User: The target is a recombinase family protein from Eubacteriales.

Target sequence: MYQNINKIYHAAIYVRLSKEDGDISSSAKLESNSISNQKALILDFLKDKKDIEVVSVRVDDGYAGSNFERPAFQAMLEDIRHGIVDCVVVKDLSRFGREYIDSGKYIERLFPALGVRFIAIN

Starting nanobody, numbered sequentially along the chain: QVQLQESGGGLVQAGGSLRLSCAASGSNFSENLMGWYRQAPGKQREFVAISIREYISYAGSVKGRFTISRDNAKNTVYLQMNSLEPEDTAVYYCNVQEHTADYWGQGTQVTVSA

Predicted complex (target, then binder):
Amino acid sequence: MYQNINKIYHAAIYVRLSKEDGDISSSAKLESNSISNQKALILDFLKDKKDIEVVSVRVDDGYAGSNFERPAFQAMLEDIRHGIVDCVVVKDLSRFGREYIDSGKYIERLFPALGVRFIAIN
Amino acid sequence: QVQLQESGGGLVQAGGSLRLSCAASGSNFSENLMGWYRQAPGKQREFVAISIREYISYAGSVKGRFTISRDNAKNTVYLQMNSLEPEDTAVYYCNVQEHTADYWGQGTQVTVSA
Repeated sequence: MYQNINKIYHAAIYVRLSKEDGDISSSAKLESNSISNQKALILDFLKDKKDIEVVSVRVDDGYAGSNFERPAFQAMLEDIRHGIVDCVVVKDLSRFGREYIDSGKYIERLFPALGVRFIAIN
Repeated sequence: QVQLQESGGGLVQAGGSLRLSCAASGSNFSENLMGWYRQAPGKQREFVAISIREYISYAGSVKGRFTISRDNAKNTVYLQMNSLEPEDTAVYYCNVQEHTADYWGQGTQVTVSA
């Protein structure tokens, strides 16, 4: 398989916790343990990837499954549009949302059209 | 209110060293991405180094010469720049990310003379 081994991807890590995935009501923390664990898992996965450089970490802590109230996701899309980010890394596909159409919009159409690499580590 | 205070820039001869510091105030950034970017005249701002938790990454052009470190107790990130070359001449910017917001310092000039 031939790849451009000179290319370094500039990655955004995207992390989301939805209320529907579980109510993590920690009385002691502003950032849930699930958010911290997702960041750690993704960063550990990426530490040995020589063709990927993390340049942002975007977090939506975690409300309804609606994409309309995801300010960090929207900030990531702006970074993509400006050419700052060309790789998106998530723990799994559920971080994009529950609606299959929304995931396909980004993963199957928008990201490929903009040359954005997508990685779900699970 | 978040403020970033950069220091340590200056003029140095090729082969020399400089250490940049960026002290952040207004929030605790121990779990956040902190990093360095640079912009040479007539060029786009480019990635230099980042640190988040135990993850550290460098641009290929500085790997082995530059070292990023942080002191979470002082809310400060450092960039040790060794074996400086004229091509490292740029304004260096501190960057901190907090979920949806990016904070940038005003920049510190680094000039490397031949």

Expert: All structures and effects on binding here are computed predictions, not measurements.

User: The first trial gives the binder serine in place of Arg53 and glycine in place of Ala59. What happens?

Expert: It ranks lower, so the starting design remains the reference, meaning the best so far. Binder Arg53 only grazes target Ser36, Ala40 and Leu43, and binder Ala59 grazes target Glu53. The variant cannot be placed reliably on the target, which such faint contacts do not explain.

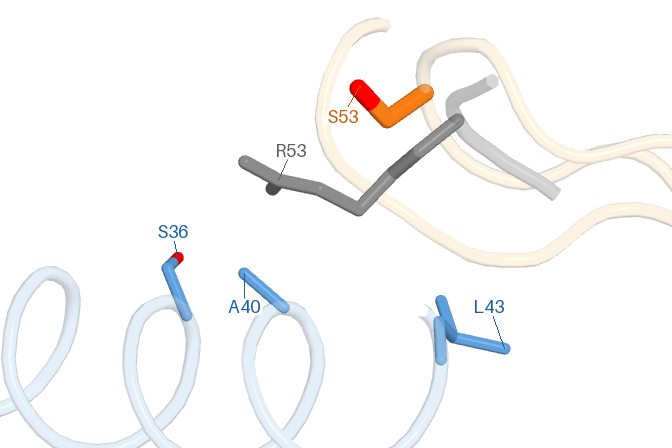
Serine (orange) in place of binder Arg53 (gray), with target Ser36, Ala40 and Leu43 (blue). Only one of the repeated predictions is pictured each time, with dashes for its possible hydrogen bonds; the discussion ignores those that don't recur across predictions.

User: What about arginine in place of Gln97 and glutamine in place of Asp102, in CDR3?

Expert: Predicted binding is greatly reduced, with no dependable binding geometry. In the reference, binder Gln97 lies against target Ser56 and hydrogen-bonds to the backbone of Val55 and Val57, while binder Asp102 forms a salt bridge with target Arg58. Disrupting either the strand bonds or the charge pair could be responsible.

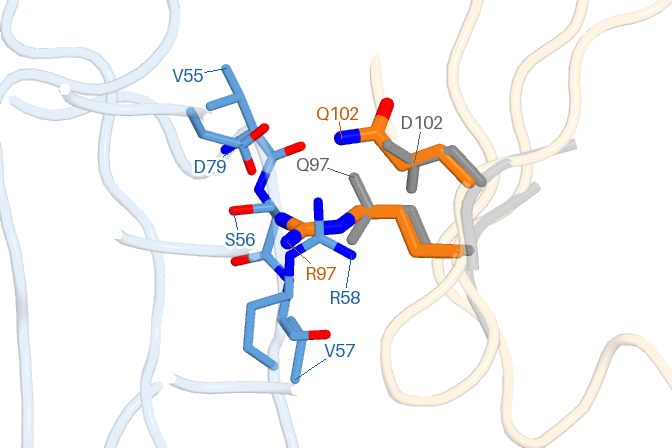
Arginine and glutamine in place of binder Gln97 and Asp102, overlaid on the reference pose, with target Val55, Ser56, Val57, Arg58 and Asp79.

User: And tyrosine in place of His99?

Expert: This substitution is predicted to be damaging. Binder His99 rests on target Val59, and with tyrosine the binder's placement becomes uncertain. The larger ring may fit poorly in this version of the loop.

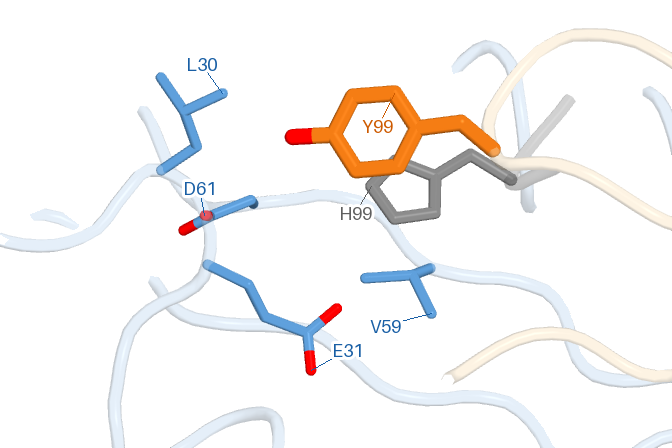
Tyrosine in place of binder His99, overlaid on the reference pose, with target Leu30, Glu31, Val59 and Asp61.

User: How does alanine in place of Thr100 fare?

Expert: It ranks higher and becomes the reference. Like threonine, alanine sits against Pro71 and Ala72 in a target helix, but its backbone also hydrogen-bonds to target Arg58. A smaller, unbranched side chain probably lets the loop settle into that bond.

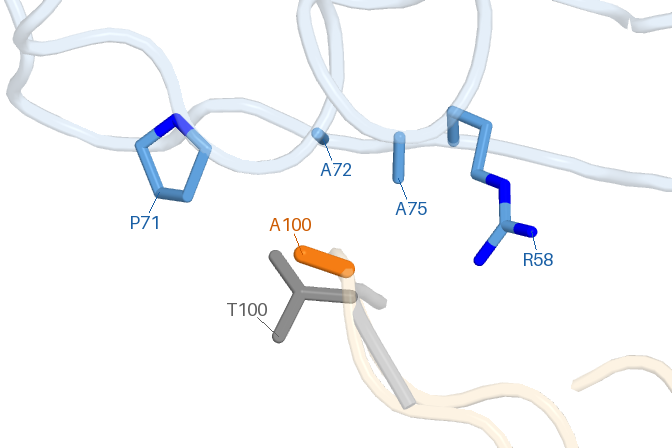
Alanine in place of binder Thr100, with target Arg58, Pro71, Ala72 and Ala75.

User: What does lysine in place of Ile56 do, together with tyrosine in place of His99?

Expert: Predicted binding is improved, and both substitutions join the reference. Tyrosine keeps histidine's contact with target Val59. Lysine brushes target Glu53, where isoleucine has no steady partner, and neighbouring binder Ser57 now packs against that glutamate and hydrogen-bonds to the backbone of target Val54. Since tyrosine alone ranks lower in the starting design, either lysine supplies the gain or the changed context accommodates the ring.

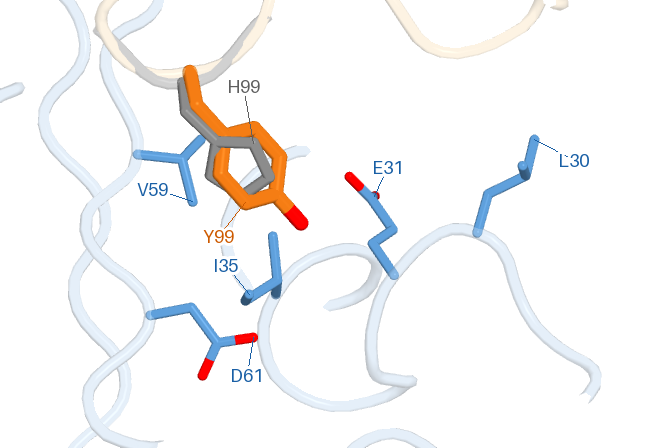
Tyrosine in place of binder His99, with target Leu30, Glu31, Ile35, Val59 and Asp61.

User: Suppose the binder has isoleucine in place of Tyr99 and serine in place of Ala101.

Expert: That ranks lower. Isoleucine reaches target Ile35 as well as Val59, while serine loses alanine's faint contact with target Arg58. New contacts form along the target at Val55, Val57 and Val59, but binder Ala100 leaves target Pro71 and Ala72, and binder Tyr55 leaves target Leu46. The lost helix packing may outweigh the gains.

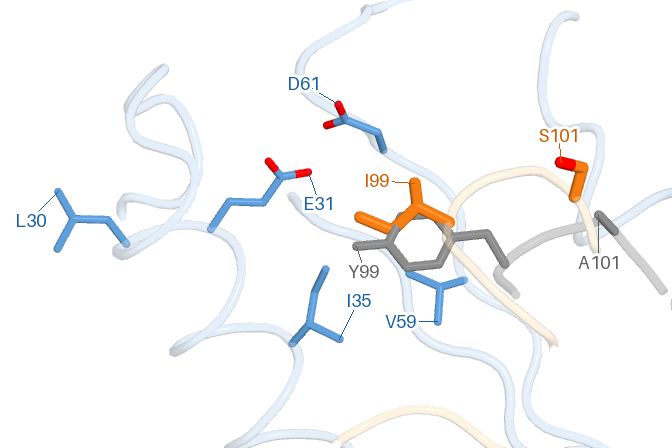
Isoleucine and serine in place of binder Tyr99 and Ala101, with target Leu30, Glu31, Ile35, Val59 and Asp61.

User: What of glutamine in place of Leu33 and lysine in place of Ile52?

Expert: The pair is predicted to be very damaging, leaving no credible docked arrangement. In the reference, binder Leu33 lies on target Ser56, and binder Ile52 on target Leu43 and Val57. Polar or charged groups are probably costly to bury against this largely hydrophobic patch.

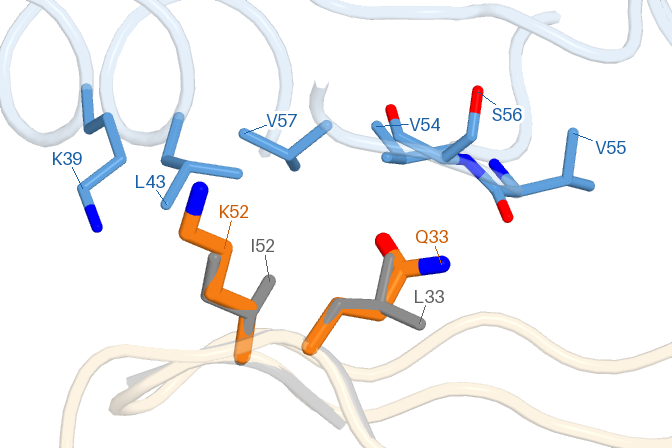
Glutamine and lysine in place of binder Leu33 and Ile52, overlaid on the reference pose, with target Lys39, Leu43, Val54, Val55, Ser56 and Val57.

User: And aspartate in place of Glu31 with leucine in place of Ser57?

Expert: The variant ranks far lower, and its position is unresolved. Binder Glu31 bonds to target Lys39 through its backbone, which aspartate could also do. Binder Ser57 sits close against target Glu53 and the Val54 backbone, so crowding by leucine is plausible, though this trial does not isolate it.

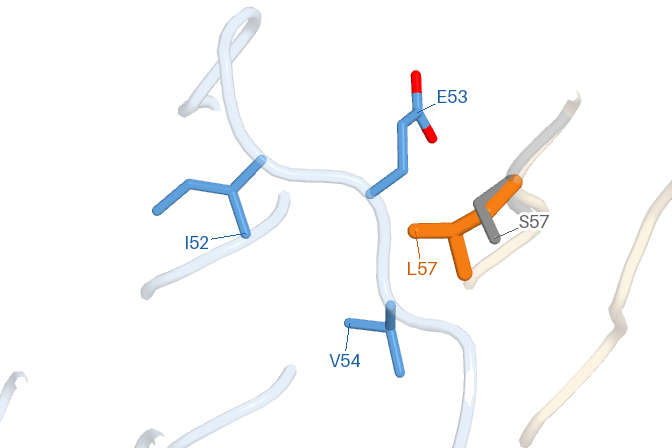
Leucine in place of binder Ser57, overlaid on the reference pose, with target Ile52, Glu53 and Val54.

User: In CDR1, what follows from threonine in place of Asn28 and tyrosine in place of Leu33?

Expert: Predicted binding is sharply reduced, and no trustworthy complex emerges. Binder Asn28 has no lasting target contact, whereas Leu33 meets target Ser56. Tyrosine may be too bulky against that strand, or threonine may alter the loop's shape.

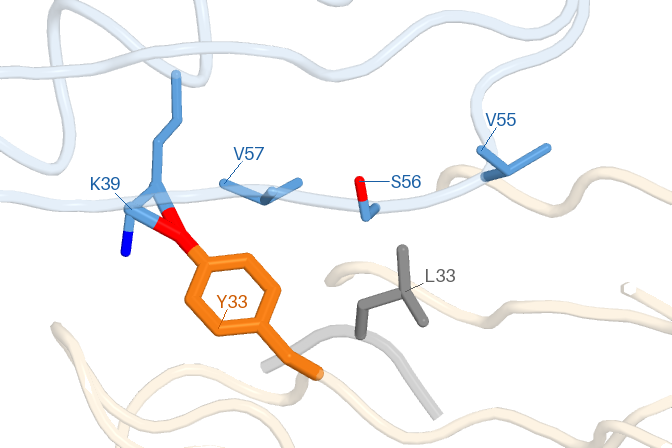
Tyrosine in place of binder Leu33, with target Lys39, Val55, Ser56 and Val57.

User: How about leucine in place of Tyr58 and glycine in place of Asp102?

Expert: This ranks far below the reference. Leucine, like tyrosine, only skims target Glu53, but glycine removes the salt bridge to target Arg58. Binder Ser57 also loses its bond to target Val54, while binder Tyr99 gains contact with target Asp61. The missing polar interactions are the likely cost.

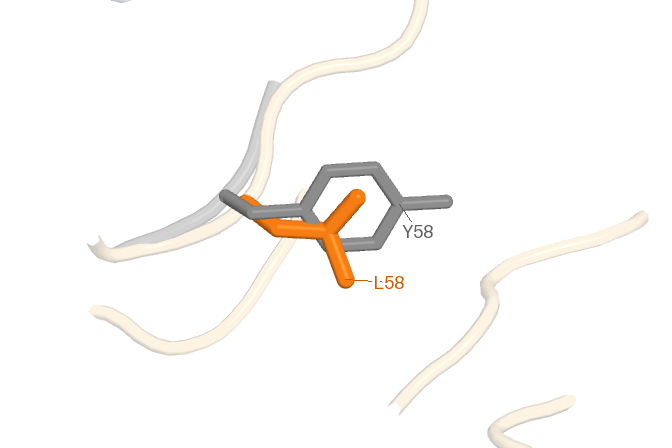
Leucine in place of binder Tyr58, with no target residue near enough to draw.

User: What happens with lysine in place of Tyr55 and proline in place of Asp102?

Expert: Together they are predicted to be severely damaging, and the binder finds no convincing position. In the reference, binder Tyr55 covers target Leu43, Leu46 and Val54 and hydrogen-bonds to the target backbone at Ile52 and Val54. Lysine seems ill suited to that hydrophobic surface, and proline has no charge to pair with target Arg58.

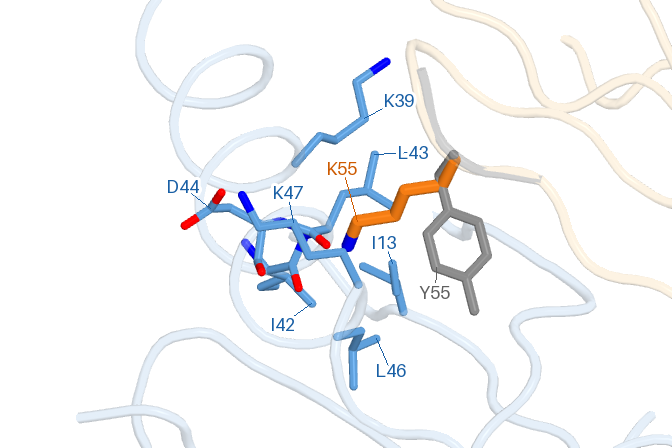
Lysine in place of binder Tyr55, overlaid on the reference pose, with target Ile13, Lys39, Ile42, Leu43, Asp44, Leu46 and Lys47.

User: And phenylalanine in place of Tyr55 with tryptophan in place of Asp102?

Expert: It also ranks far lower, without a reliable placement. Phenylalanine keeps the ring but lacks tyrosine's hydrogen-bonding hydroxyl, and tryptophan trades the charge facing target Arg58 for bulk. Either could account for the drop.

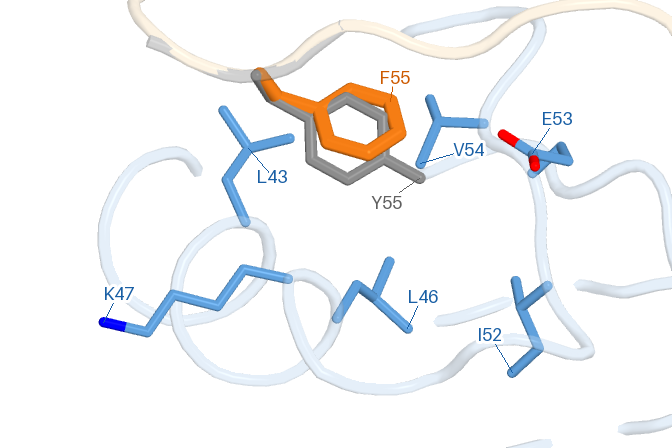
Phenylalanine in place of binder Tyr55, overlaid on the reference pose, with target Leu43, Leu46, Lys47, Ile52, Glu53 and Val54.

User: What does leucine in place of Arg53 do?

Expert: Predicted binding is greatly reduced. In the current reference, binder Arg53 presses against target Leu43, whereas leucine only grazes that residue and target Ala40. New contacts from binder Glu31 to target Ser36 and binder Tyr99 to target Asp61 do not compensate. Arginine's reach may matter beside this helix, which would also fit the serine trial.

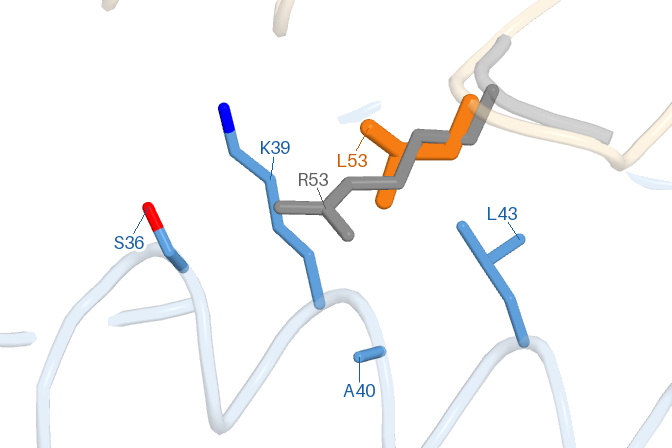
Leucine in place of binder Arg53, with target Ser36, Lys39, Ala40 and Leu43.

User: Consider threonine in place of Asn28 and aspartate in place of Ser57.

Expert: The design ranks much lower, with its binding geometry in doubt. Binder Asn28 has no steady contact to lose, but aspartate would put a negative charge where serine meets target Glu53, suggesting repulsion. Threonine appears in another damaging pair, however, so it may contribute.

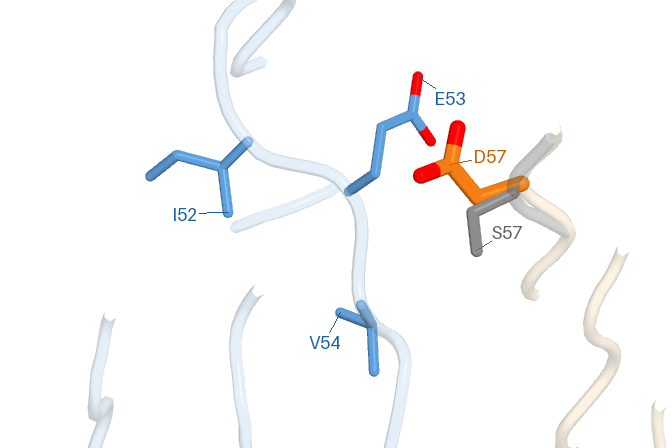
Aspartate in place of binder Ser57, overlaid on the reference pose, with target Ile52, Glu53 and Val54.

User: What about valine in place of Tyr55 and lysine in place of Tyr99?

Expert: These are predicted to be highly damaging. Valine retains only target Leu43, giving up tyrosine's other packing and its bonds to the target backbone. Lysine exchanges contact with target Val59 for a salt bridge to target Asp61, apparently too little to offset the losses.

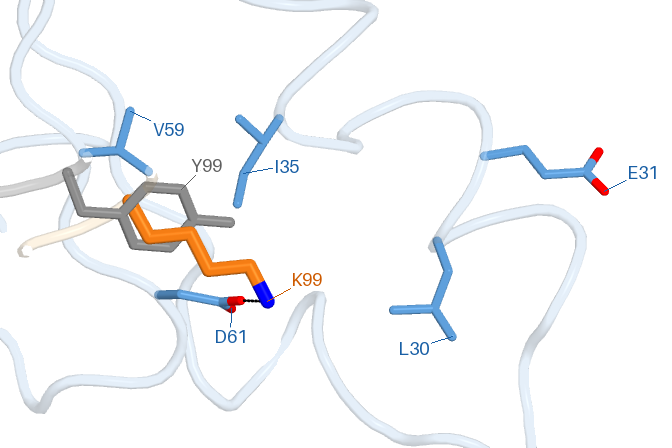
Lysine in place of binder Tyr99, with target Leu30, Glu31, Ile35, Val59 and Asp61.

User: And glutamate in place of Asn32 with isoleucine in place of Glu98?

Expert: Predicted binding is improved, and both enter the reference. Neither original residue contacts the target steadily, nor does the isoleucine. The new glutamate forms a salt bridge with target Lys39, and binder Leu33 gains packing against target Val57. The charge pair is a plausible cause, though isoleucine could help indirectly.

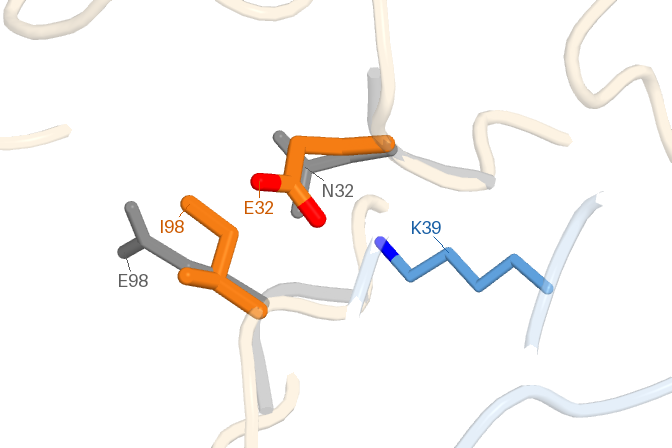
Glutamate and isoleucine in place of binder Asn32 and Glu98, with target Lys39.

User: Which design is best overall?

Expert: This latest reference, carrying Glu32, Lys56, Ile98, Tyr99 and Ala100. It ranks far higher than the start, and its interface is predicted with moderate confidence.

Final sequence: QVQLQESGGGLVQAGGSLRLSCAASGSNFSEELMGWYRQAPGKQREFVAISIREYKSYAGSVKGRFTISRDNAKNTVYLQMNSLEPEDTAVYYCNVQIYAADYWGQGTQVTVSA

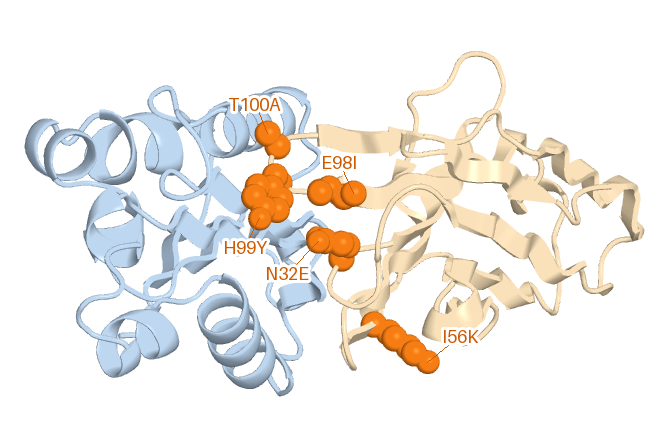
The final complex, with the target pale blue, the binder pale orange and side chains that differ from the start as orange spheres.

User: What does this target want from a binder?

Expert: The predictions favor hydrogen bonds to the target backbone at Val54 and Val57, supplied by binder Tyr55, Ser57 and Gln97. Around them, binder Leu33, Phe47, Ile50, Ile52 and the Tyr55 ring provide hydrophobic cover for that stretch and the helix bearing target Leu43. Acidic side chains at binder positions 32 and 102 complement target Lys39 and Arg58, and binder Tyr99 covers target Val59, though its value may depend on context.

Single substitutions support a small alanine at binder position 100 and a long arginine at 53. Paired substitutions, which are less conclusive, argue against polar or bulky residues at binder position 33, charge at 52, bulk or negative charge at 57, and replacing Tyr55, Gln97 or Asp102.